Designing a minibinder against a bacterial nucleotidyltransferase domain-containing protein

Target sequence: MARDQVPKSVKREVRKLIKALESEKIRVERVILFGSYAKGEQRRYSDIDVAIVSPDFTGIRFEDNRRLLKVKLLLNSRIETHPYTPEDFADSPFVRDEILEYGIEIV

Starting binder sequence: SKEIERILERYRVAVERKLKKIIADAKKRGDKKAEAFAREYLELAYLVMANKNLTAAEKLKHLINALSDLKEMVRFAKMIRRGENPLNQ

Predicted structure:
């Protein structure tokens, strides 16, 4: 069940990001909000931390981050993106212990 | 603040210098993929700085992340040239 505590403006920003990623040929399988916004601990300037799972990421951090930077600049996005391949997502202790434990699935 | 803007300028210079060195080294060894990647990244760094919708602090975060990624890119390339797999330990 989606949690109503996530601000509508954050959900709107995340959905804009998803749309832009798909227009750039990055298929989005999962998007999970985590960190302070997922825990309800955010402050005015807190990062909006979003894990993005896509089979179109390479799993090489600097390559995937460059593609994400291009999209974020087009949107003027403040979202802090965390790219994962499906394989890396399945195998990450950080995913298990933070993202899946406290995160809120948007997609 | 003026302090964040000074730090931003230092990071802008550091990122630009790093990318220009990556480009020069890639050209010397004929690595067209690395050269193209780094040239595109340099353009993105300039677009970060020119973006009127980002605060200095937001620009700085992008440049700190970029510098970290560029250091990893160099490490990655060295490991590949040595016949190692940088994705495995």
């Amino acid at each position: 069940m989606a949690r109503d505590q996530v601000p509508k403006s954050v959900k709107r920003e995340v959905r804009k990001l998803i749309k832009a990623l798909e227009s750039e040929k990055i298929r989005v399988e999962r998007v999970i909000l985590f960190g302070s916004y997922a825990k309800g601990e955010q402050r005015r300037y807190s990062d909006i931390d979003v894990a993005i799972v896509s089979p179109d990421f390479t799993g090489i951090r600097f390559e995937d981050n460059r593609r994400l930077l291009k999209v974020k600049l087009l949107l003027n996005s403040r979202i802090e993106t965390h790219p994962y391949t499906p394989e890396d997502f399945a195998d990450s202790p950080f995913v298990r212990d933070e993202i899946l434990e406290y995160g809120i699935e948007i997609v | 603040s003026k302090e964040i803007e000074r730090i931003l300028e230092r990071y802008r210079v550091a990122v630009e210098r790093k990318l220009k060195k990556i480009i020069a080294d890639a050209k010397k060894r004929g690595d067209k993929k690395a050269e193209a990647f780094a040239r595109e990244y340099l353009e993105l760094a300039y677009l970060v700085m020119a973006n009127k919708n980002l605060t200095a602090a937001e620009k700085l975060k992008h440049l700190i992340n970029a510098l970290s990624d560029l250091k990893e890119m160099v490490r990655f390339a060295k490991m590949i040239r040595r016949g190692e797999n940088p994705l495995n330990q």

All structures and binding effects described here are computed, not measured.

Step 1. What follows from the binder mutations E40Q, E72Y and F76S? E40 forms salt bridges with target R66 and K70, E72 forms one with target R61, and F76 rests against target I60 and F62. Prediction: The modelled interface deteriorates sharply, and the variant cannot be placed reliably on the target. Losing acidic partners and an aromatic contact together may be too much, though no single mutation can be blamed.

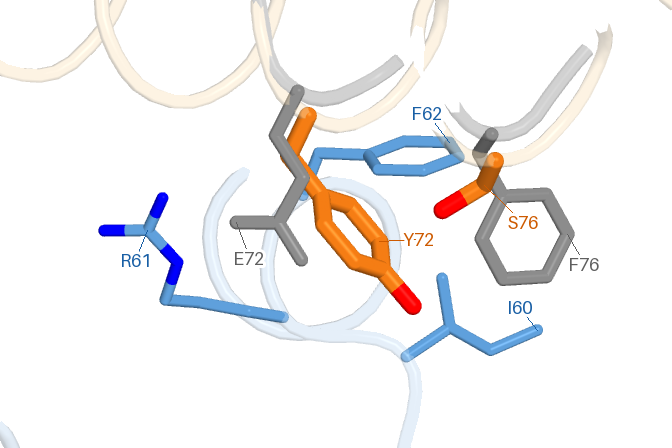
E72Y and F76S overlaid on the earlier pose near target I60, R61 and F62, with old side chains gray, new ones orange and target residues blue. Throughout, dashed lines are the polar contacts of just the one model drawn; the description keeps to bonds found in a majority of the models.

Step 2. How does the binder fare with F37E and M73F? F37, in its second helix, lies against target F62, E63 and R66, while M73, in its third, touches target F62. Prediction: It is predicted to bind far worse, with no dependable binding position. Glutamate at 37 would put a negative charge beside target E63 and remove a ring from target F62, both plausible costs.

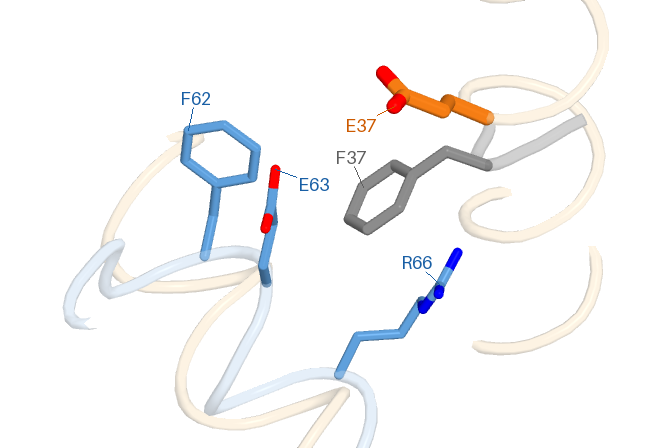
F37E overlaid on the earlier pose, with target F62, E63 and R66.

Step 3. What do L44M, K61V and F76N do? Binder L44 sits against target R66, L69 and K70, K61 pairs with target D47, and F76 covers target I60 and F62. Prediction: The variant underperforms badly in silico, and its placement is uncertain. Methionine keeps position 44 nonpolar, so the lost charge pair and aromatic ring are the likelier causes.

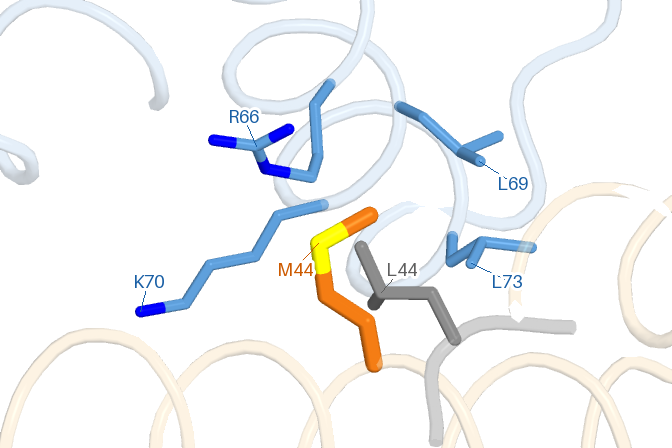
L44M with target R66, L69, K70 and L73.

Step 4. How do L44A and K61E affect the complex? Again, binder L44 contacts target R66, L69 and K70, and K61 bridges to target D47. Prediction: The pair is predicted to destabilize the complex severely, leaving no trustworthy arrangement. Alanine probably leaves a hollow, while glutamate would repel the aspartate that lysine attracts.

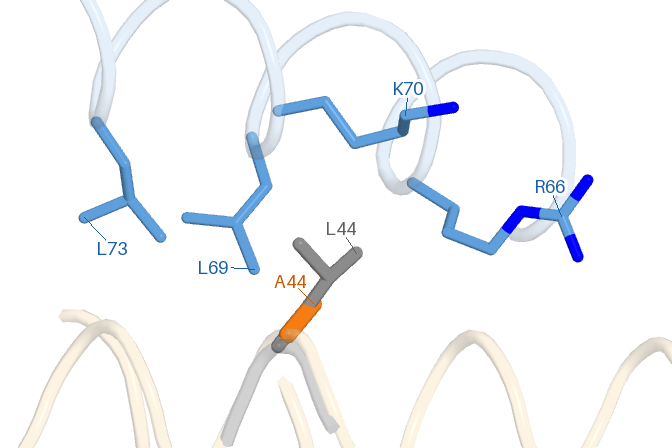
L44A overlaid on the earlier pose, with target R66, L69, K70 and L73.

Step 5. What about F37R, N51S and N53D? Binder F37 contacts target F62, E63 and R66. In a binder loop, N51 hydrogen-bonds to target N76 and N53 leans on that same residue. Prediction: Modelled binding is much worse, and no clear docking emerges. Arginine at 37 fares as glutamate did, suggesting that this site prefers a nonpolar face to either charge, although the loop mutations may contribute.

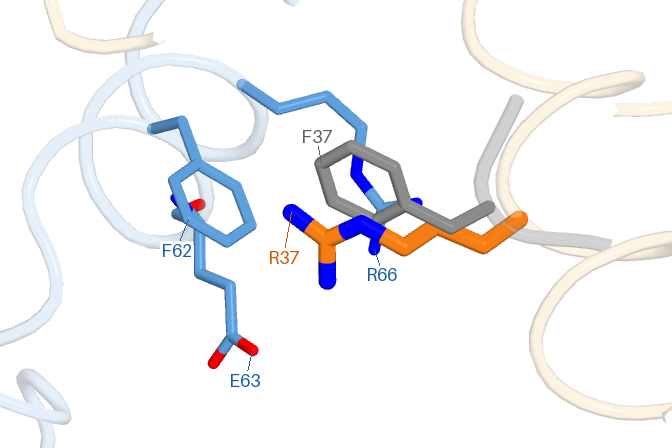
F37R overlaid on the earlier pose, with target F62, E63 and R66.

Step 6. What comes of S68D and F76W? Binder S68 only grazes target R61, and F76 lies on target I60 and F62. Prediction: The modelled interface improves, and this variant becomes the running best, carrying both mutations forward. W76 keeps the same partners, and D68 still only brushes R61. The broader ring may cover the nonpolar patch more fully, and aspartate may feel the nearby positive charge, but these effects cannot be separated.

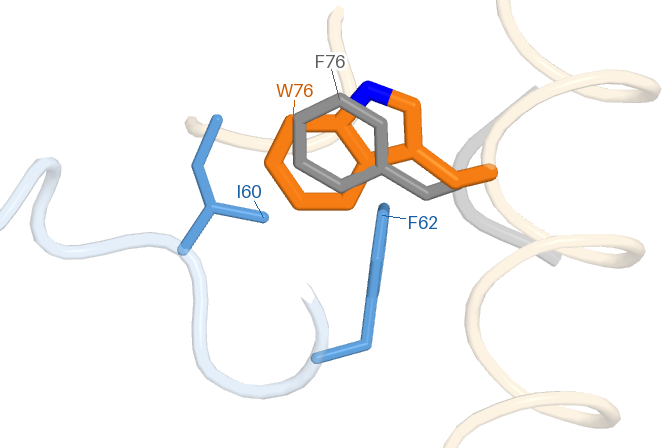
F76W with target I60 and F62.

Step 7. How does the new running best respond to K61Q and E72I? Binder K61 pairs with target D47, and E72, in this model, rests against target F62. Prediction: It is predicted to bind much worse, without a settled position on the target. Isoleucine might seem suited to a phenylalanine neighbor, but it cannot pair with nearby target R61, and neutral glutamine gives up the salt bridge to D47.

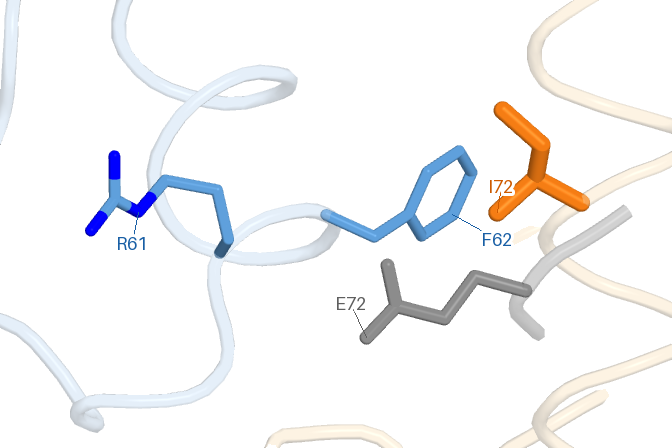
E72I with target R61 and F62.

Step 8. What happens with Y41S, H62L and A66F? Binder Y41 lies against target R66, H62 touches target L69, and A66 has no consistent partner. Prediction: The trio outperforms the running best in silico, and all three mutations are kept. S41 touches target F62, L62 stays on target L69, and the new phenylalanine reaches both. Shrinking residue 41 may make room for that ring, giving a more hydrophobic center.

Elsewhere, target R78 gains a salt bridge and packing from binder E58, plus a backbone hydrogen bond with N53. Binder F37 loses its backbone hydrogen bond to target R66, N51 its bond to target N76, and W76 its contact with target I60.

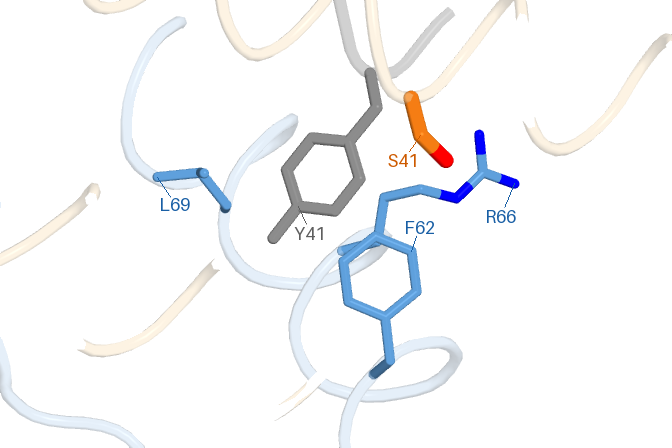
Y41S with target F62, R66 and L69.

Step 9. Where do L62V, D69Y and E72Q lead? Binder L62 contacts target L69. D69 nestles against target R61 and F62 and hydrogen-bonds to target N65, and both D69 and E72 form salt bridges with R61. Prediction: The modelled interface deteriorates greatly, and the binder's location becomes unclear. R61 loses both salt-bridge partners, and tyrosine may be too bulky for the space that aspartate occupies.

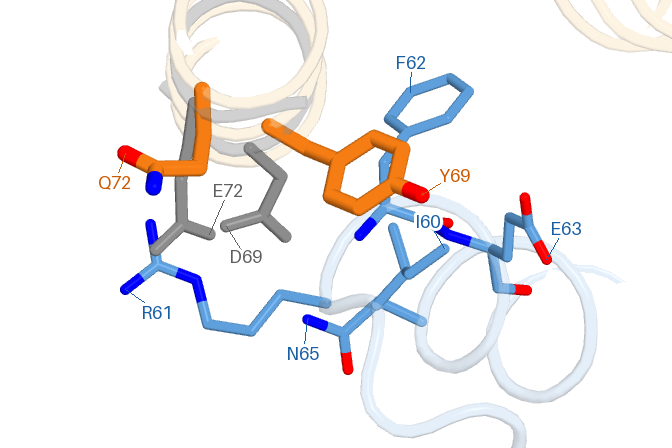
D69Y and E72Q overlaid on the earlier pose, with target I60, R61, F62, E63 and N65.

Step 10. What if two binder side chains trade places, through L62F and F66L? L62 touches target L69, while F66 touches target F62 and L69. Prediction: The swap is predicted to destabilize the complex greatly. The binder adopts a different pose, with its new phenylalanine against target F62 and R66 and its new leucine against target R66. Neither reaches target L69. The composition is unchanged, so where the ring sits appears to matter.

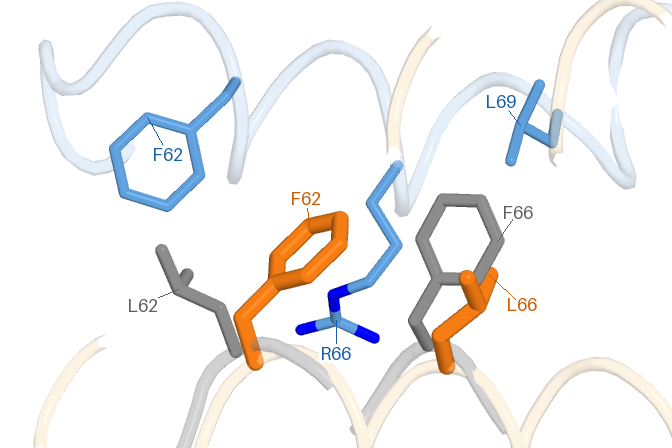
L62F and F66L, with the old binder overlaid on the new pose, beside target F62, R66 and L69.

Step 11. What is the effect of E40R, K61I and F66V? Binder E40 pairs with target R66, K61 now bridges target D47 and E80, and F66 lies against target F62 and L69. Prediction: This variant underperforms by a wide margin in silico, with no credible placement. Arginine would face another arginine, isoleucine offers the acids no charge, and valine is probably too short to replace the ring.

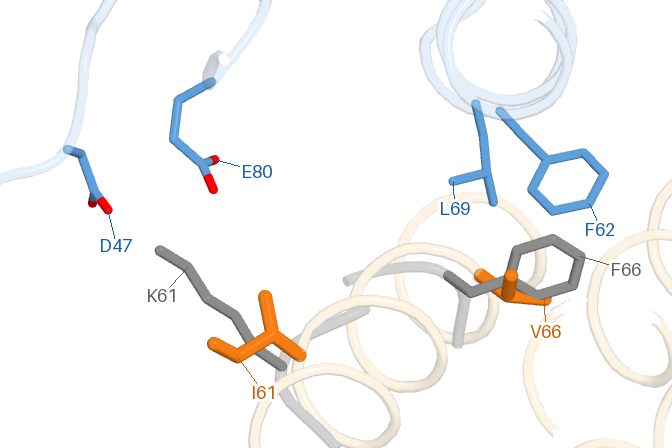
K61I and F66V overlaid on the earlier pose, with target D47, F62, L69 and E80.

Step 12. How do F37L, L44V and E72N compare with the running best? Binder F37 meets target F62, E63 and R66, L44 meets target R66, L69 and K70, and E72 pairs with target R61. Prediction: The variant is predicted to bind worse. V44 retains its partners, but L37 leaves F62 and only skims E63 and R66, and N72 makes no lasting contact. Binder S41 gains a hydrogen bond to target R66, while E58 loses its packing against target R78. The smaller side chains seem to give up too much reach and charge.

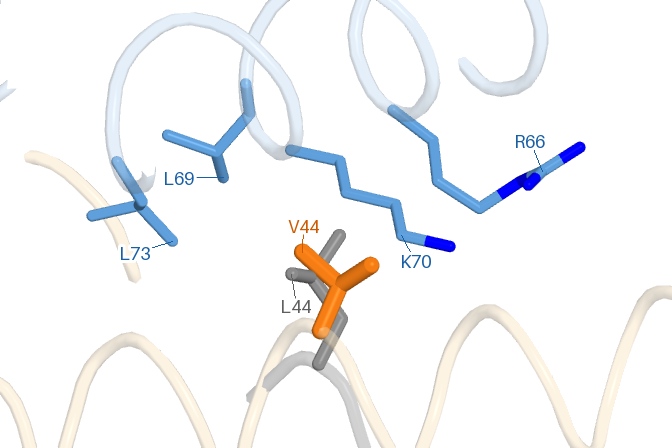
L44V with target R66, L69, K70 and L73.

Step 13. And F37L combined with L54V and K61N? Binder F37 contacts target F62, E63 and R66, loop residue L54 brushes target L73 and R78, and K61 bridges target D47 and E80. Prediction: The modelled interface deteriorates steeply. L37 touches E63 and R66 but again misses F62. V54 and N61 lose touch with the target, and binder E58 no longer lies against R78. Since step 12 shares F37L and suffers less, the lost lysine bridges may explain the larger drop.

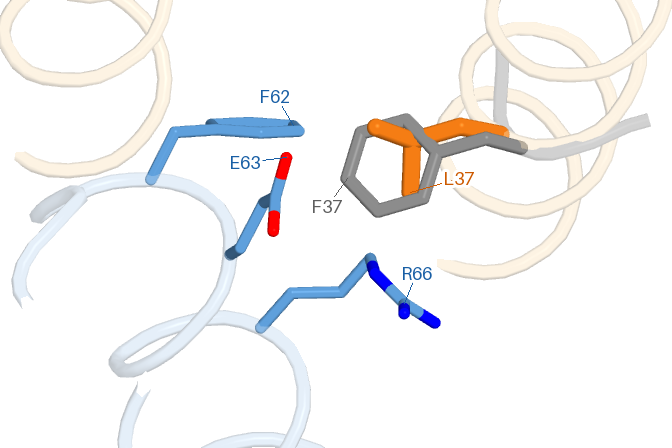
F37L with target F62, E63 and R66.

Step 14. What do A34E and M73W bring? Binder A34 makes no regular contact with the target, while M73 lies against target I60 and F62. Prediction: They are predicted to stabilize the complex, and both pass into a new running best. W73 rests on target F62 and E63 and hydrogen-bonds to E63, while binder W76 regains target I60. E34 remains out of contact, so tryptophan is the likelier contributor, though it is not tested alone. Its ring offers both a nonpolar face and a hydrogen-bond donor, which the phenylalanine of step 2 lacks.

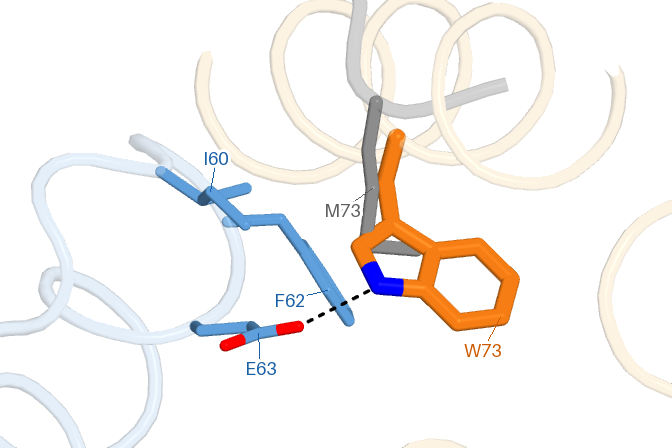
M73W with target I60, F62 and E63.

Step 15. What results from E40K and N53Y? Binder E40 pairs with target R66, and N53 touches target N76 and makes a backbone hydrogen bond with target R78. Prediction: The variant underperforms in silico. Y53 preserves both interactions, and binder N51 recovers its hydrogen bond to N76, but K40 makes only glancing contact with R66. Exchanging attraction for repulsion is the probable cost.

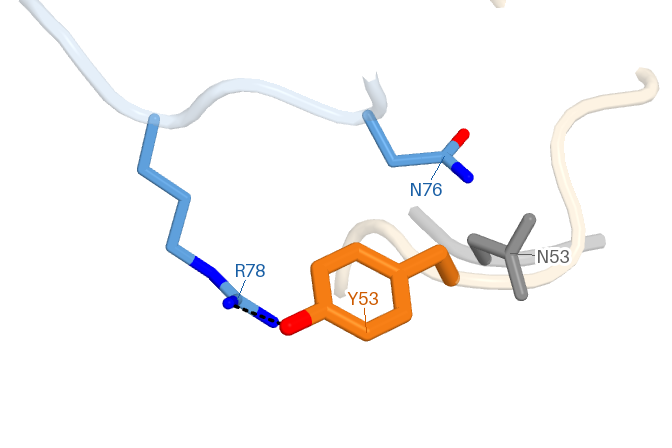
N53Y with target N76 and R78.

Step 16. How do E58I and L87F play out? Binder E58 lies along target R78 and forms a salt bridge with it, while L87, in the binder's tail, touches target I60. Prediction: The design is predicted to bind worse. I58 and F87 hardly reach those partners, and the backbone hydrogen bond between binder N53 and R78 disappears. The glutamate may help hold that arginine in place, and extra bulk at 87 buys no closer fit.

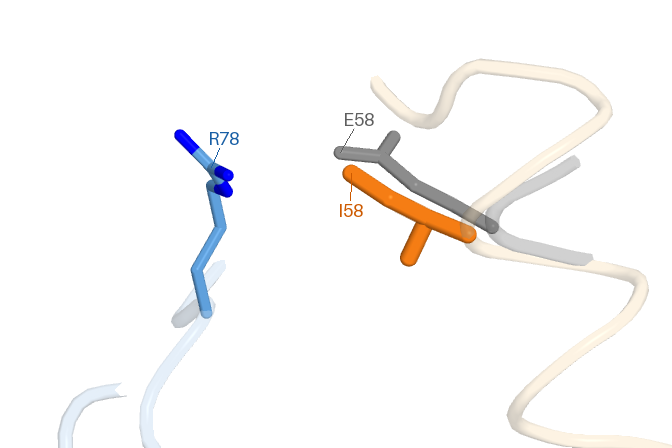
E58I with target R78.

Step 17. What do I22S, E43Q and N65T change? Binder I22, in the first helix, and E43 have no persistent target contacts, and N65 only brushes target E80. Prediction: The modelled interface deteriorates dramatically, and the binder cannot be positioned with confidence. Direct contacts do not explain this. Serine at 22 might weaken the binder's own helical core, but that is conjecture.

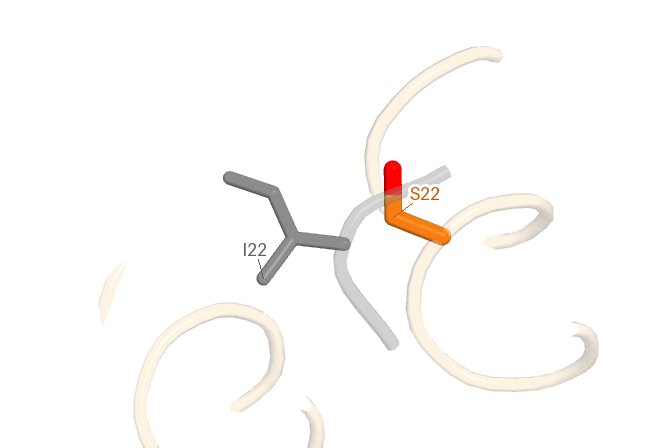
I22S overlaid on the earlier pose, with no target residue close enough to show.

The overall best is the design from step 14, carrying A34E, Y41S, H62L, A66F, S68D, M73W and F76W. It is predicted to bind far better than the starting binder, and its interface is modelled with confidence.

Final binder sequence: SKEIERILERYRVAVERKLKKIIADAKKRGDKKEEAFARESLELAYLVMANKNLTAAEKLKLLINFLDDLKEWVRWAKMIRRGENPLNQ

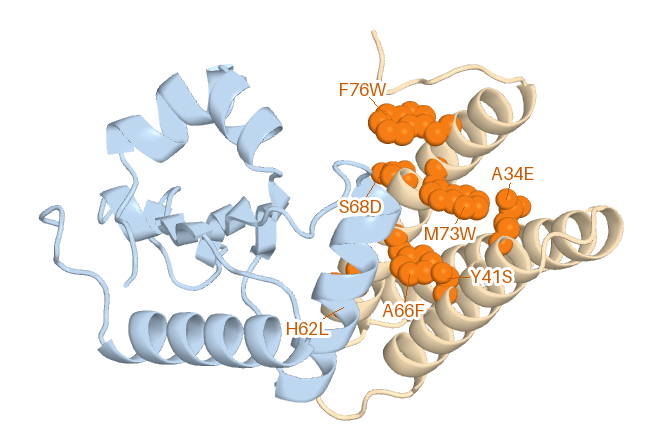
The final complex, with the target pale blue, the binder pale orange and side chains that differ from the start as orange spheres.

What does this target want from a binder? The predictions favor nonpolar cover over target I60, F62, L69 and L73. Binder F37, F66, L70 and W73 surround target F62, with a small serine at 41 alongside. L44, V48, L62 and F66 meet target L69, V48 also reaches L73, and W76 and L87 cover I60. At 73, tryptophan adds a hydrogen bond to target E63.

Around that center, the predictions favor matched charges: acids at binder 40 for target R66, at 58 for target R78, and at 69 and 72 for target R61, with lysine at 61 for target D47 and E80. Because the mutations come in groups, these preferences are inferences. The models argue against neutralizing or reversing those charges, shrinking the side chains at 37, 44, 66 or 76, moving the ring from 66 to 62, and assuming that residues outside the interface are free to change.